A binder at this site on a nacre protein from the pearl oyster Pinctada fucata faces mixed chemistry. Aromatic and aliphatic side chains, mostly on strands, lie among lysines, arginines and a glutamate, so covering the nonpolar surface risks stripping water from the charges beside it.

Target sequence: MTLWILSIVALLSCTYSYGEQNCAQFGMCSGEERFGDTGCYNPGDIMKYPEACLTLRCQKIGNRYKAVFEKIECYYKGRCFRNNETWLQNRGDQCFLWTCTVTNKKYRFRPEPTSCQGK

Starting nanobody (VHH) sequence: QVQLVESGGGLVQAGGSLRLSCAASGRTFDVPVVGWFRQAPGKEREIVGAITIYSTGKYYADSVRGRVTISRDYAQNTVYLQMNSLKPEDTAVYYCAAALEYDVELLGRAEGYDYWGQGTQVTVSS

In silico complex, binder last:
Amino acid sequence: MTLWILSIVALLSCTYSYGEQNCAQFGMCSGEERFGDTGCYNPGDIMKYPEACLTLRCQKIGNRYKAVFEKIECYYKGRCFRNNETWLQNRGDQCFLWTCTVTNKKYRFRPEPTSCQGK
Amino acid sequence: QVQLVESGGGLVQAGGSLRLSCAASGRTFDVPVVGWFRQAPGKEREIVGAITIYSTGKYYADSVRGRVTISRDYAQNTVYLQMNSLKPEDTAVYYCAAALEYDVELLGRAEGYDYWGQGTQVTVSS
């Protein structure tokens, strides 16, 4: 913390016009750039990224502000599937039962050949 | 079991461009992640970039920053690697790989990928 304070003590006229977006400078978490999120978030805020079925929470950890993992679900073709959720895929003469498996901070799909009949 | 086939490799002059393709044999890409790796002679295989198949998430190695783009053509079940401003040090065998698990910590690491193509040679002449 002290190492950055010295950088801020510039001339008053230069320091009063902040043209820079630095969320940590304001005690906030940065959004995930890979999802196009350039916003800042307060500690305790929930950060949702539906295109990855990812939920993070802004937390203050020591002297840092970090988006901490909260939840992930399986993202598949615009939908979020919960852990152990299944769906049927019909590929013509062959059908597959898909299973979403979520473990900790990761997910996988597990398609298994199955009958195309509903029961 | 996913079988991956790369294509589009070849000889190109420095400063040129090349587009590599990765197709899943006989099935759609039913995996969360596809990555592109390369291996130069005498060197270890290294990440070029990765894409989460059904989202906008992308990862690129620093060594190719600003020169490559990974994209997906869902209709053709193909993932592309567009390489521009090619340099002789980009000469390598390029591999397409697929990961059965989305794991943000392993996107840039070969051990996070379960299936690999046979590779396509890219040669950049000076």

Every structure and outcome here is computed, and none comes from a binding measurement. Residues are numbered sequentially along each chain, without an antibody numbering scheme. Each mutant is made from, and compared with, the best design so far, called the incumbent.

## Mutant 1: S55R and V104M

Under S55R in CDR2 and V104M in CDR3, predicted binding to the target is worse. Neither the starting design nor the mutant can be placed reliably on the target, so contacts offer no explanation. The starting design remains the incumbent.

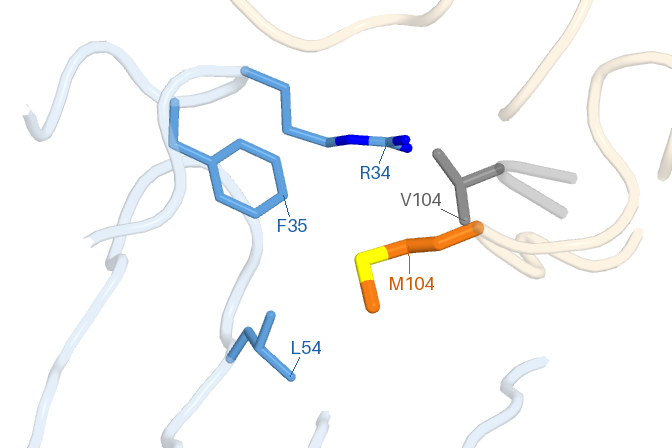
V104M near target Arg34, Phe35 and Leu54, with the old side chain in gray, the new one in orange and the target's residues in blue. In every panel, a dashed line is a polar contact in that particular model; the description keeps to bonds found in a majority of the models.

## Mutant 2: S55A

In the S55A mutant, predicted recognition of the target is about equal to the incumbent's. Removing this CDR2 hydroxyl leaves the binding mode unresolved, so the tie says little about its role in a formed interface. Ser55 stays.

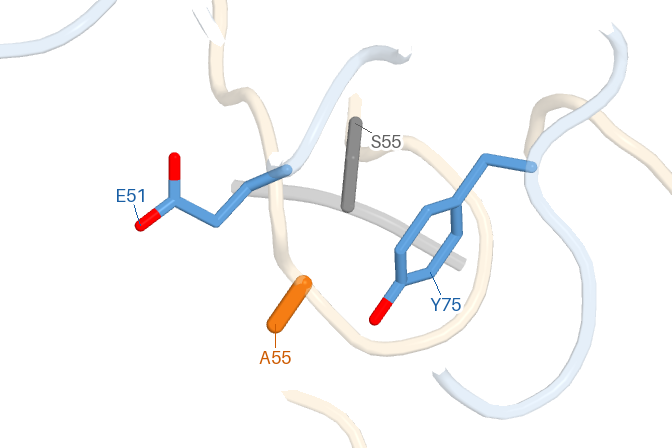
S55A with target Glu51 and Tyr75.

## Mutant 3: T28P and Y54R

T28P in CDR1 with Y54R in CDR2 is predicted to bind more weakly than the incumbent. There is still no trustworthy pose, and the two effects cannot be separated. Neither substitution is kept.

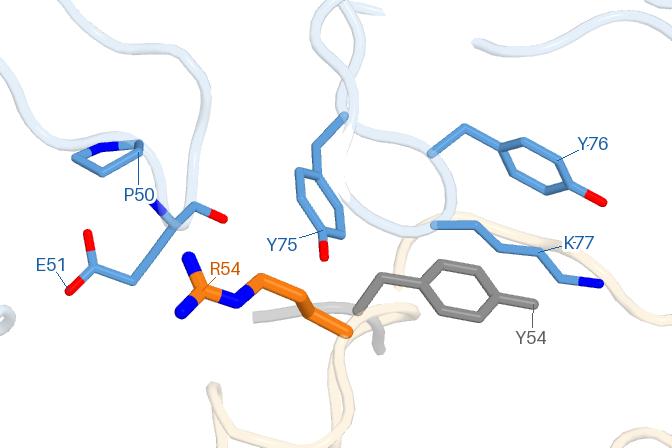
Y54R with target Pro50, Glu51, Tyr75, Tyr76 and Lys77.

## Mutant 4: Y102F

Computationally, the binder carrying Y102F binds far more favorably than the incumbent, and takes its place. A well-defined complex appears, with Phe102 of CDR3 lying against target Phe35, Ala52, Ile72 and Tyr107 and forming a backbone-to-backbone hydrogen bond with Tyr107. Only a hydroxyl has been removed, which suggests that this largely nonpolar pocket accepts the ring but penalizes a buried polar tip.

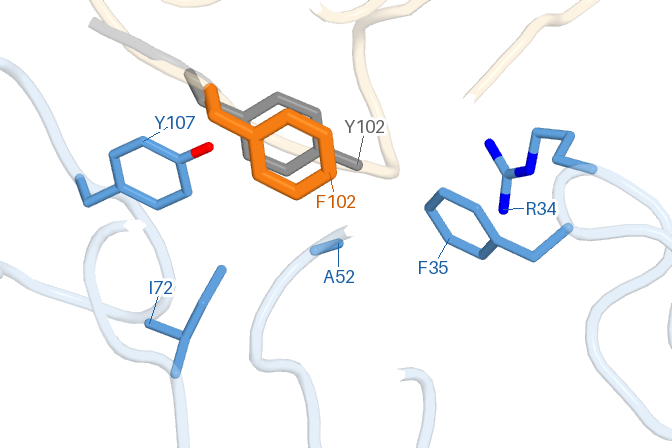
Y102F with target Arg34, Phe35, Ala52, Ile72 and Tyr107.

## Mutant 5: S55G and F102N

Under S55G and F102N, modelled binding is far worse. In the incumbent, Ser55 hydrogen-bonds to the backbone of target Glu51 and touches Tyr75, while Phe102 fills its pocket. The mutant has no dependable pose. Trading the ring for a small polar amide is a likely cause, though the glycine may contribute.

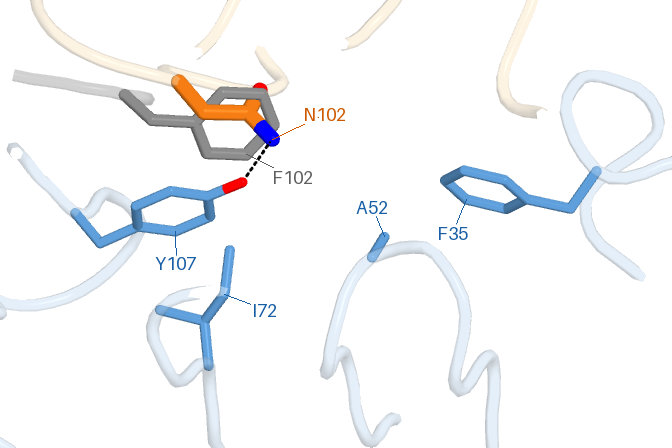
F102N with target Phe35, Ala52, Ile72 and Tyr107.

## Mutant 6: G57L and L107W

With G57L and L107W, predicted recognition improves, and both are carried forward. In CDR2, Gly57 only grazes target Glu51, whereas Leu57 rests against Glu51 and Phe35. In CDR3, Leu107 brushes target Arg34, and Trp107 brushes Phe35 as well. Elsewhere, binder Val104 gains contact with target Leu54, and binder Ser55 loses its hydrogen bond. Covering more of Phe35 plausibly helps, but neither substitution can be credited alone.

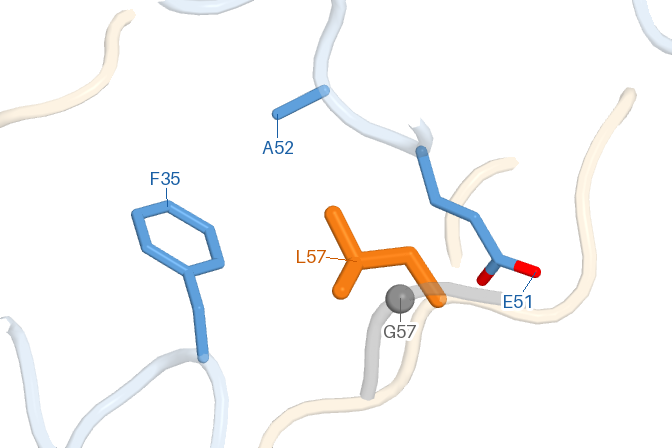
G57L with target Phe35, Glu51 and Ala52.

## Mutant 7: F102W

Set against the incumbent, F102W is predicted to bind far more weakly. Tryptophan keeps the packing and backbone bond with target Tyr107, but meets Phe35 in place of Ala52 and Ile72, and binder Val104 comes away from target Leu54. The indole seems too large to sit where the phenyl ring does.

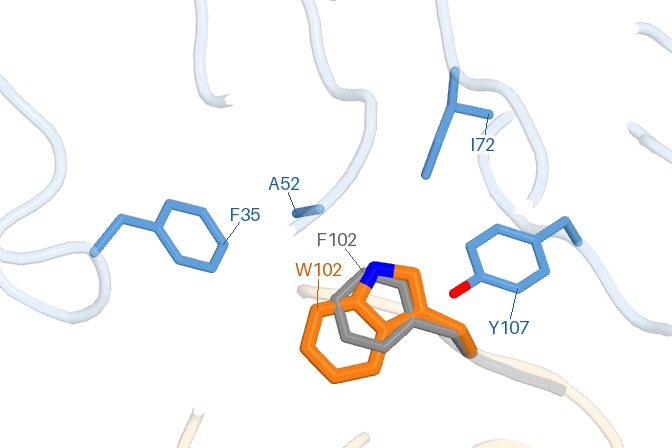
F102W with target Phe35, Ala52, Ile72 and Tyr107.

## Mutant 8: D103H

In the calculations, the binder carrying D103H binds more favorably and becomes the incumbent. Both aspartate and histidine at this CDR3 position lie against target Lys106, so the local contact does not explain the gain. The neighboring Val104, however, now reaches target Phe69 and Lys105 and pairs its backbone with that of Lys105. Histidine may help the loop settle along the target strand.

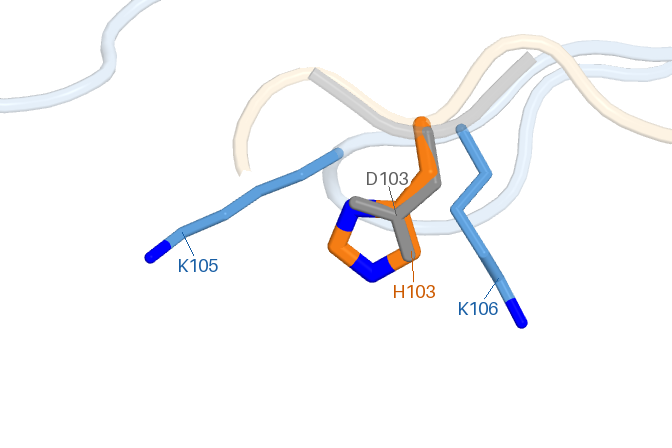
D103H with target Lys105 and Lys106.

## Mutant 9: E105D

Under E105D, binding is expected to be worse. The binder's Glu105, in CDR3, both lies along target Lys105 and forms a salt bridge with it. The shorter aspartate keeps that bridge and adds one to target Arg34, but loses the packing. Binder Trp107 also loses the packing and hydrogen bonds it makes with Arg34 in the current incumbent. The added charge pair apparently fails to repay these losses.

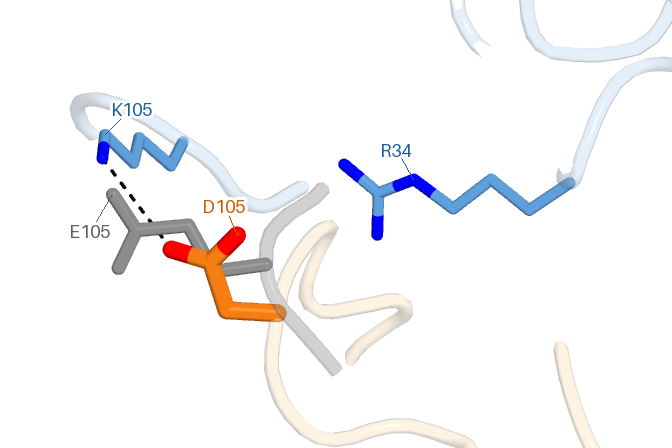
E105D with target Arg34 and Lys105.

## Mutant 10: S55L and L57H

In the mutant with S55L and L57H, predicted recognition is far poorer. The incumbent's Ser55 touches target Tyr75 and again bonds to the Glu51 backbone, while Leu55 finds no lasting contact. His57 retains leucine's contact with target Phe35 and adds Glu51.

Farther away, binder Asp30 gains target Trp98, but binder Tyr54 loses its backbone bond to target Lys77, and Phe102 loses Phe35 and Ala52 in its pocket. Either substitution could be unseating CDR2 and disturbing CDR3 with it.

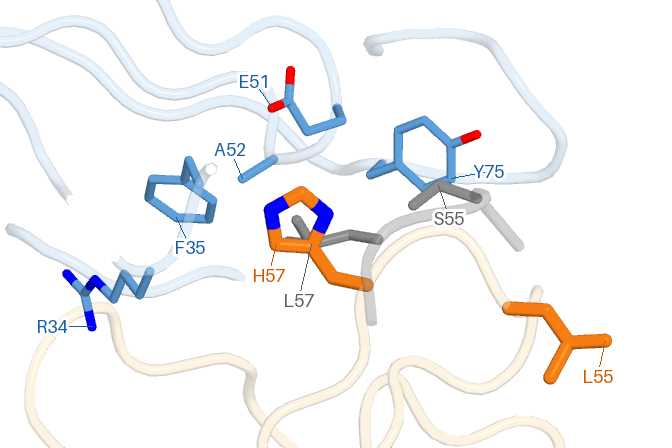
L57H and S55L with target Arg34, Phe35, Glu51, Ala52 and Tyr75.

## Mutant 11: S55D

Relative to the incumbent, S55D gives weaker predicted binding. Aspartate still touches target Tyr75 but loses the hydrogen bond to the Glu51 backbone. A likely reason is that a carboxylate cannot donate a hydrogen bond as serine's hydroxyl can, and it may also repel the glutamate.

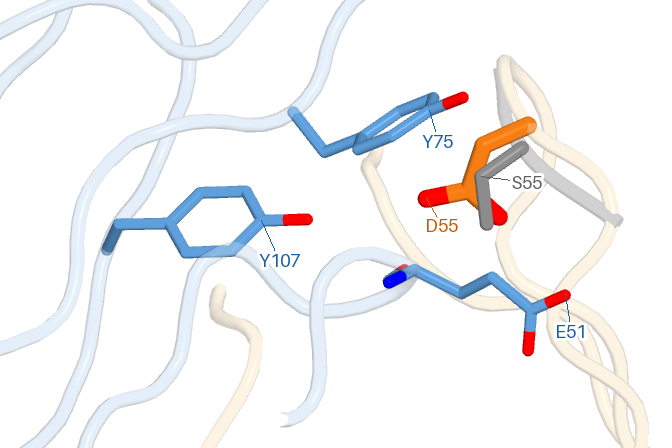
S55D with target Glu51, Tyr75 and Tyr107.

## Mutant 12: V104L

Computationally, the binder carrying V104L binds far less favorably. Leucine keeps valine's backbone bonds and its contacts with target Leu54, Phe69 and Lys105, and also presses on Arg34 and Phe35. Binder Leu57 gains target Glu51 and Ala52. Yet Phe102 loses Phe35 and Ala52, and Pro32 of CDR1 leaves target Tyr107. The extra methylene appears to crowd the neighboring pocket, so added contact need not mean a better fit.

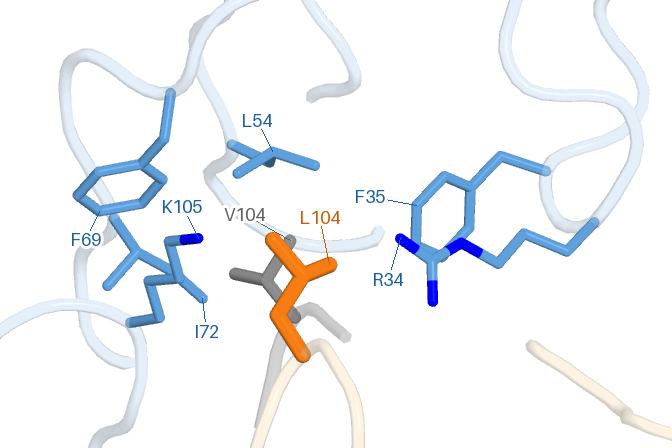
V104L with target Arg34, Phe35, Leu54, Phe69, Ile72 and Lys105.

## Mutant 13: Y54T and E101D

Under Y54T and E101D, predicted binding is far worse. Binder Tyr54 nestles among target Tyr76, Lys77, Trp98 and Phe109 and bonds to the Lys77 backbone, whereas threonine reaches only Tyr75. In CDR3, Asp101 keeps glutamate's contacts with target Lys106 and Arg108 and forms salt bridges with both, where Glu101 bridges only Lys106. At target Arg34, binder Tyr59 gains contact while Trp107 loses its hydrogen bonds. Vacating the aromatic cluster is probably the main cost, although Y54T is not tested alone.

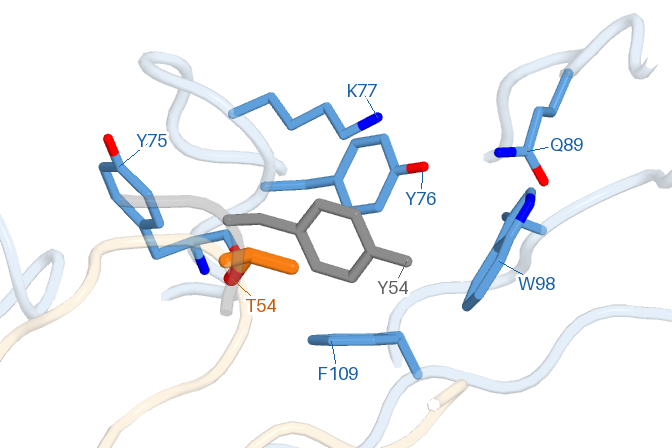
Y54T with target Tyr75, Tyr76, Lys77, Gln89, Trp98 and Phe109.

## Mutant 14: D30L and V104G

With D30L and V104G, modelled recognition is far poorer, and no reliable complex is found. D30L removes the CDR1 carboxylate that pairs with target Arg91, from a residue that also touches Pro111. V104G removes the side chain that covers target Leu54 and Phe69, and may loosen CDR3. Either loss could be responsible.

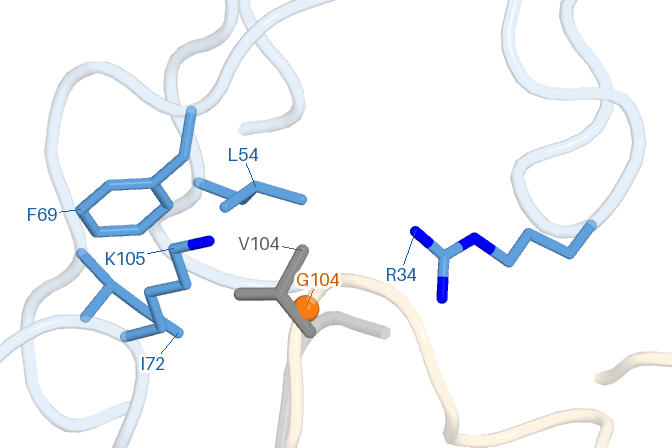
V104G with target Arg34, Leu54, Phe69, Ile72 and Lys105.

## Mutant 15: F102L

Compared with the incumbent, F102L is far weaker in predicted binding, and its placement on the target becomes uncertain. Leucine is nonpolar but smaller than phenylalanine and not flat. Together with the tyrosine and tryptophan results, this suggests that the pocket around target Phe35 and Tyr107 selects for shape as well as hydrophobicity.

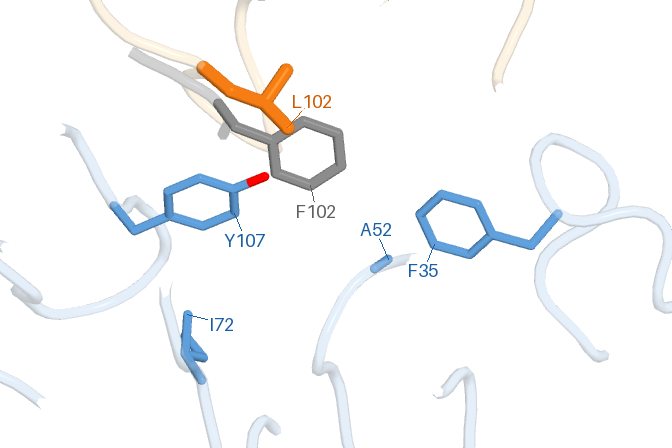
F102L with target Phe35, Ala52, Ile72 and Tyr107.

## Mutant 16: D30S and L57I

The binder carrying D30S and L57I is computed to bind far less favorably. Ser30 touches target Trp98, giving up the Arg91 salt bridge and the Pro111 contact. Ile57 keeps target Phe35 and adds Glu51 and Ala52. Binder Pro32 leaves target Tyr107 and Phe109, and binder Trp107 loses a hydrogen bond to Arg34. CDR1 may slip without its charge pair, but isoleucine's branching could also matter.

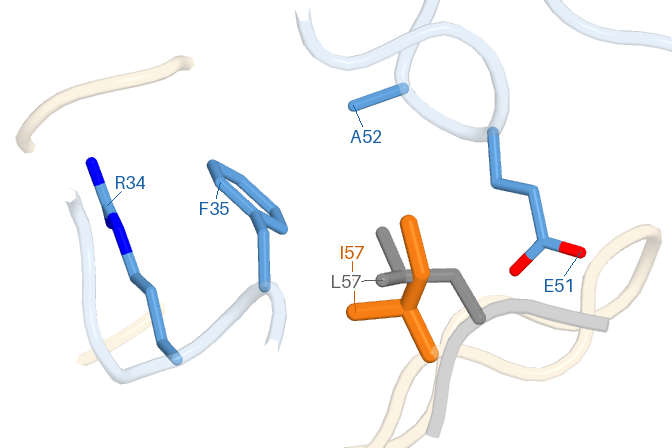
L57I with target Arg34, Phe35, Glu51 and Ala52.

## Mutant 17: D30Q and E101R

Under D30Q and E101R, predicted binding is far worse, with no credible pose. Glutamine cannot reproduce the salt bridge to target Arg91, and arginine puts a positive charge where Glu101 meets target Lys106 and Arg108. Lost charge complementarity is a reasonable reading, though the share of each substitution is unknown.

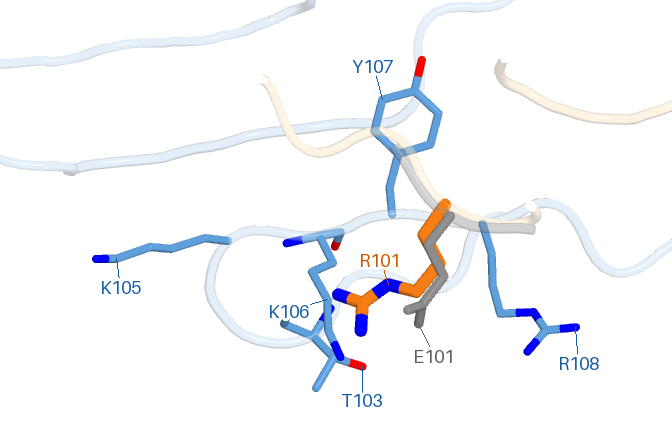
E101R, with the mutant laid onto the incumbent's pose, beside target Thr103, Lys105, Lys106, Tyr107 and Arg108.

## Mutant 18: L57N

In the L57N mutant, predicted recognition is far poorer. Asparagine still touches target Phe35, but a polar amide is presumably a worse partner for that ring than leucine. Elsewhere, binder Glu105 stops packing against target Lys105, Trp107 loses its hydrogen bonds with target Arg34, and Asp30 gains target Trp98.

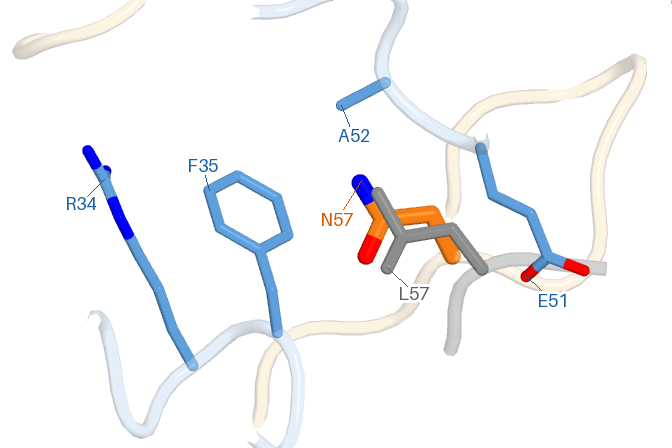
L57N with target Arg34, Phe35, Glu51 and Ala52.

## The final design

The best design is mutant 8, which carries G57L, Y102F, D103H and L107W. It is predicted to bind far better than the starting design, through a confidently modelled interface.

Final sequence: QVQLVESGGGLVQAGGSLRLSCAASGRTFDVPVVGWFRQAPGKEREIVGAITIYSTLKYYADSVRGRVTISRDYAQNTVYLQMNSLKPEDTAVYYCAAALEFHVELWGRAEGYDYWGQGTQVTVSS

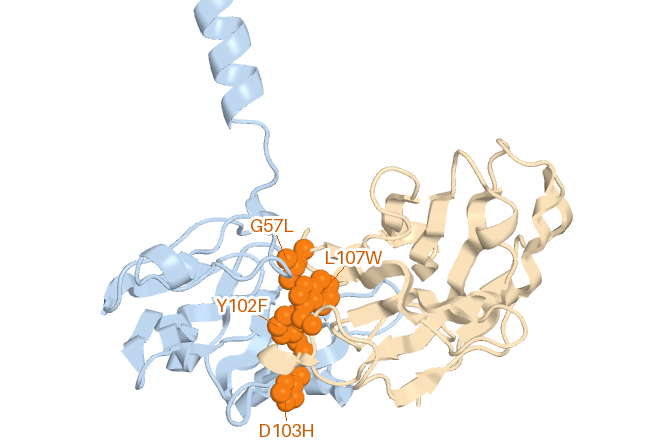
The whole final complex, with the target in pale blue, the binder in pale orange and the side chains that differ from the start as orange spheres.

## What this target wants from a binder

The predictions favor a closely fitted nonpolar core in CDR3. Binder position 102 needs phenylalanine for the pocket of target Phe35, Ala52, Ile72 and Tyr107. Position 104 suits a compact valine over target Leu54 and Phe69. Both pair their backbones with the target strand, and histidine is preferred to aspartate between them.

In CDR2, the models favor leucine at 57 against target Phe35 and a small hydrogen-bond donor, serine, at 55. Tyr54 in the target's aromatic cluster and Trp107 of CDR3 beside target Arg34 also look useful, though both are changed only in pairs. Acidic side chains complement the target's basic ones: Asp30 with Arg91, Glu101 with Lys106, and Glu105 with Lys105. Only the last is tested alone, and there glutamate is preferred to aspartate.

The predictions argue against a hydroxyl, extra bulk or loss of the ring at 102, a larger residue at 104, a polar amide at 57 and a carboxylate at 55. Less directly, they also disfavor removing the ring at 54 or the negative charges at 30 and 101.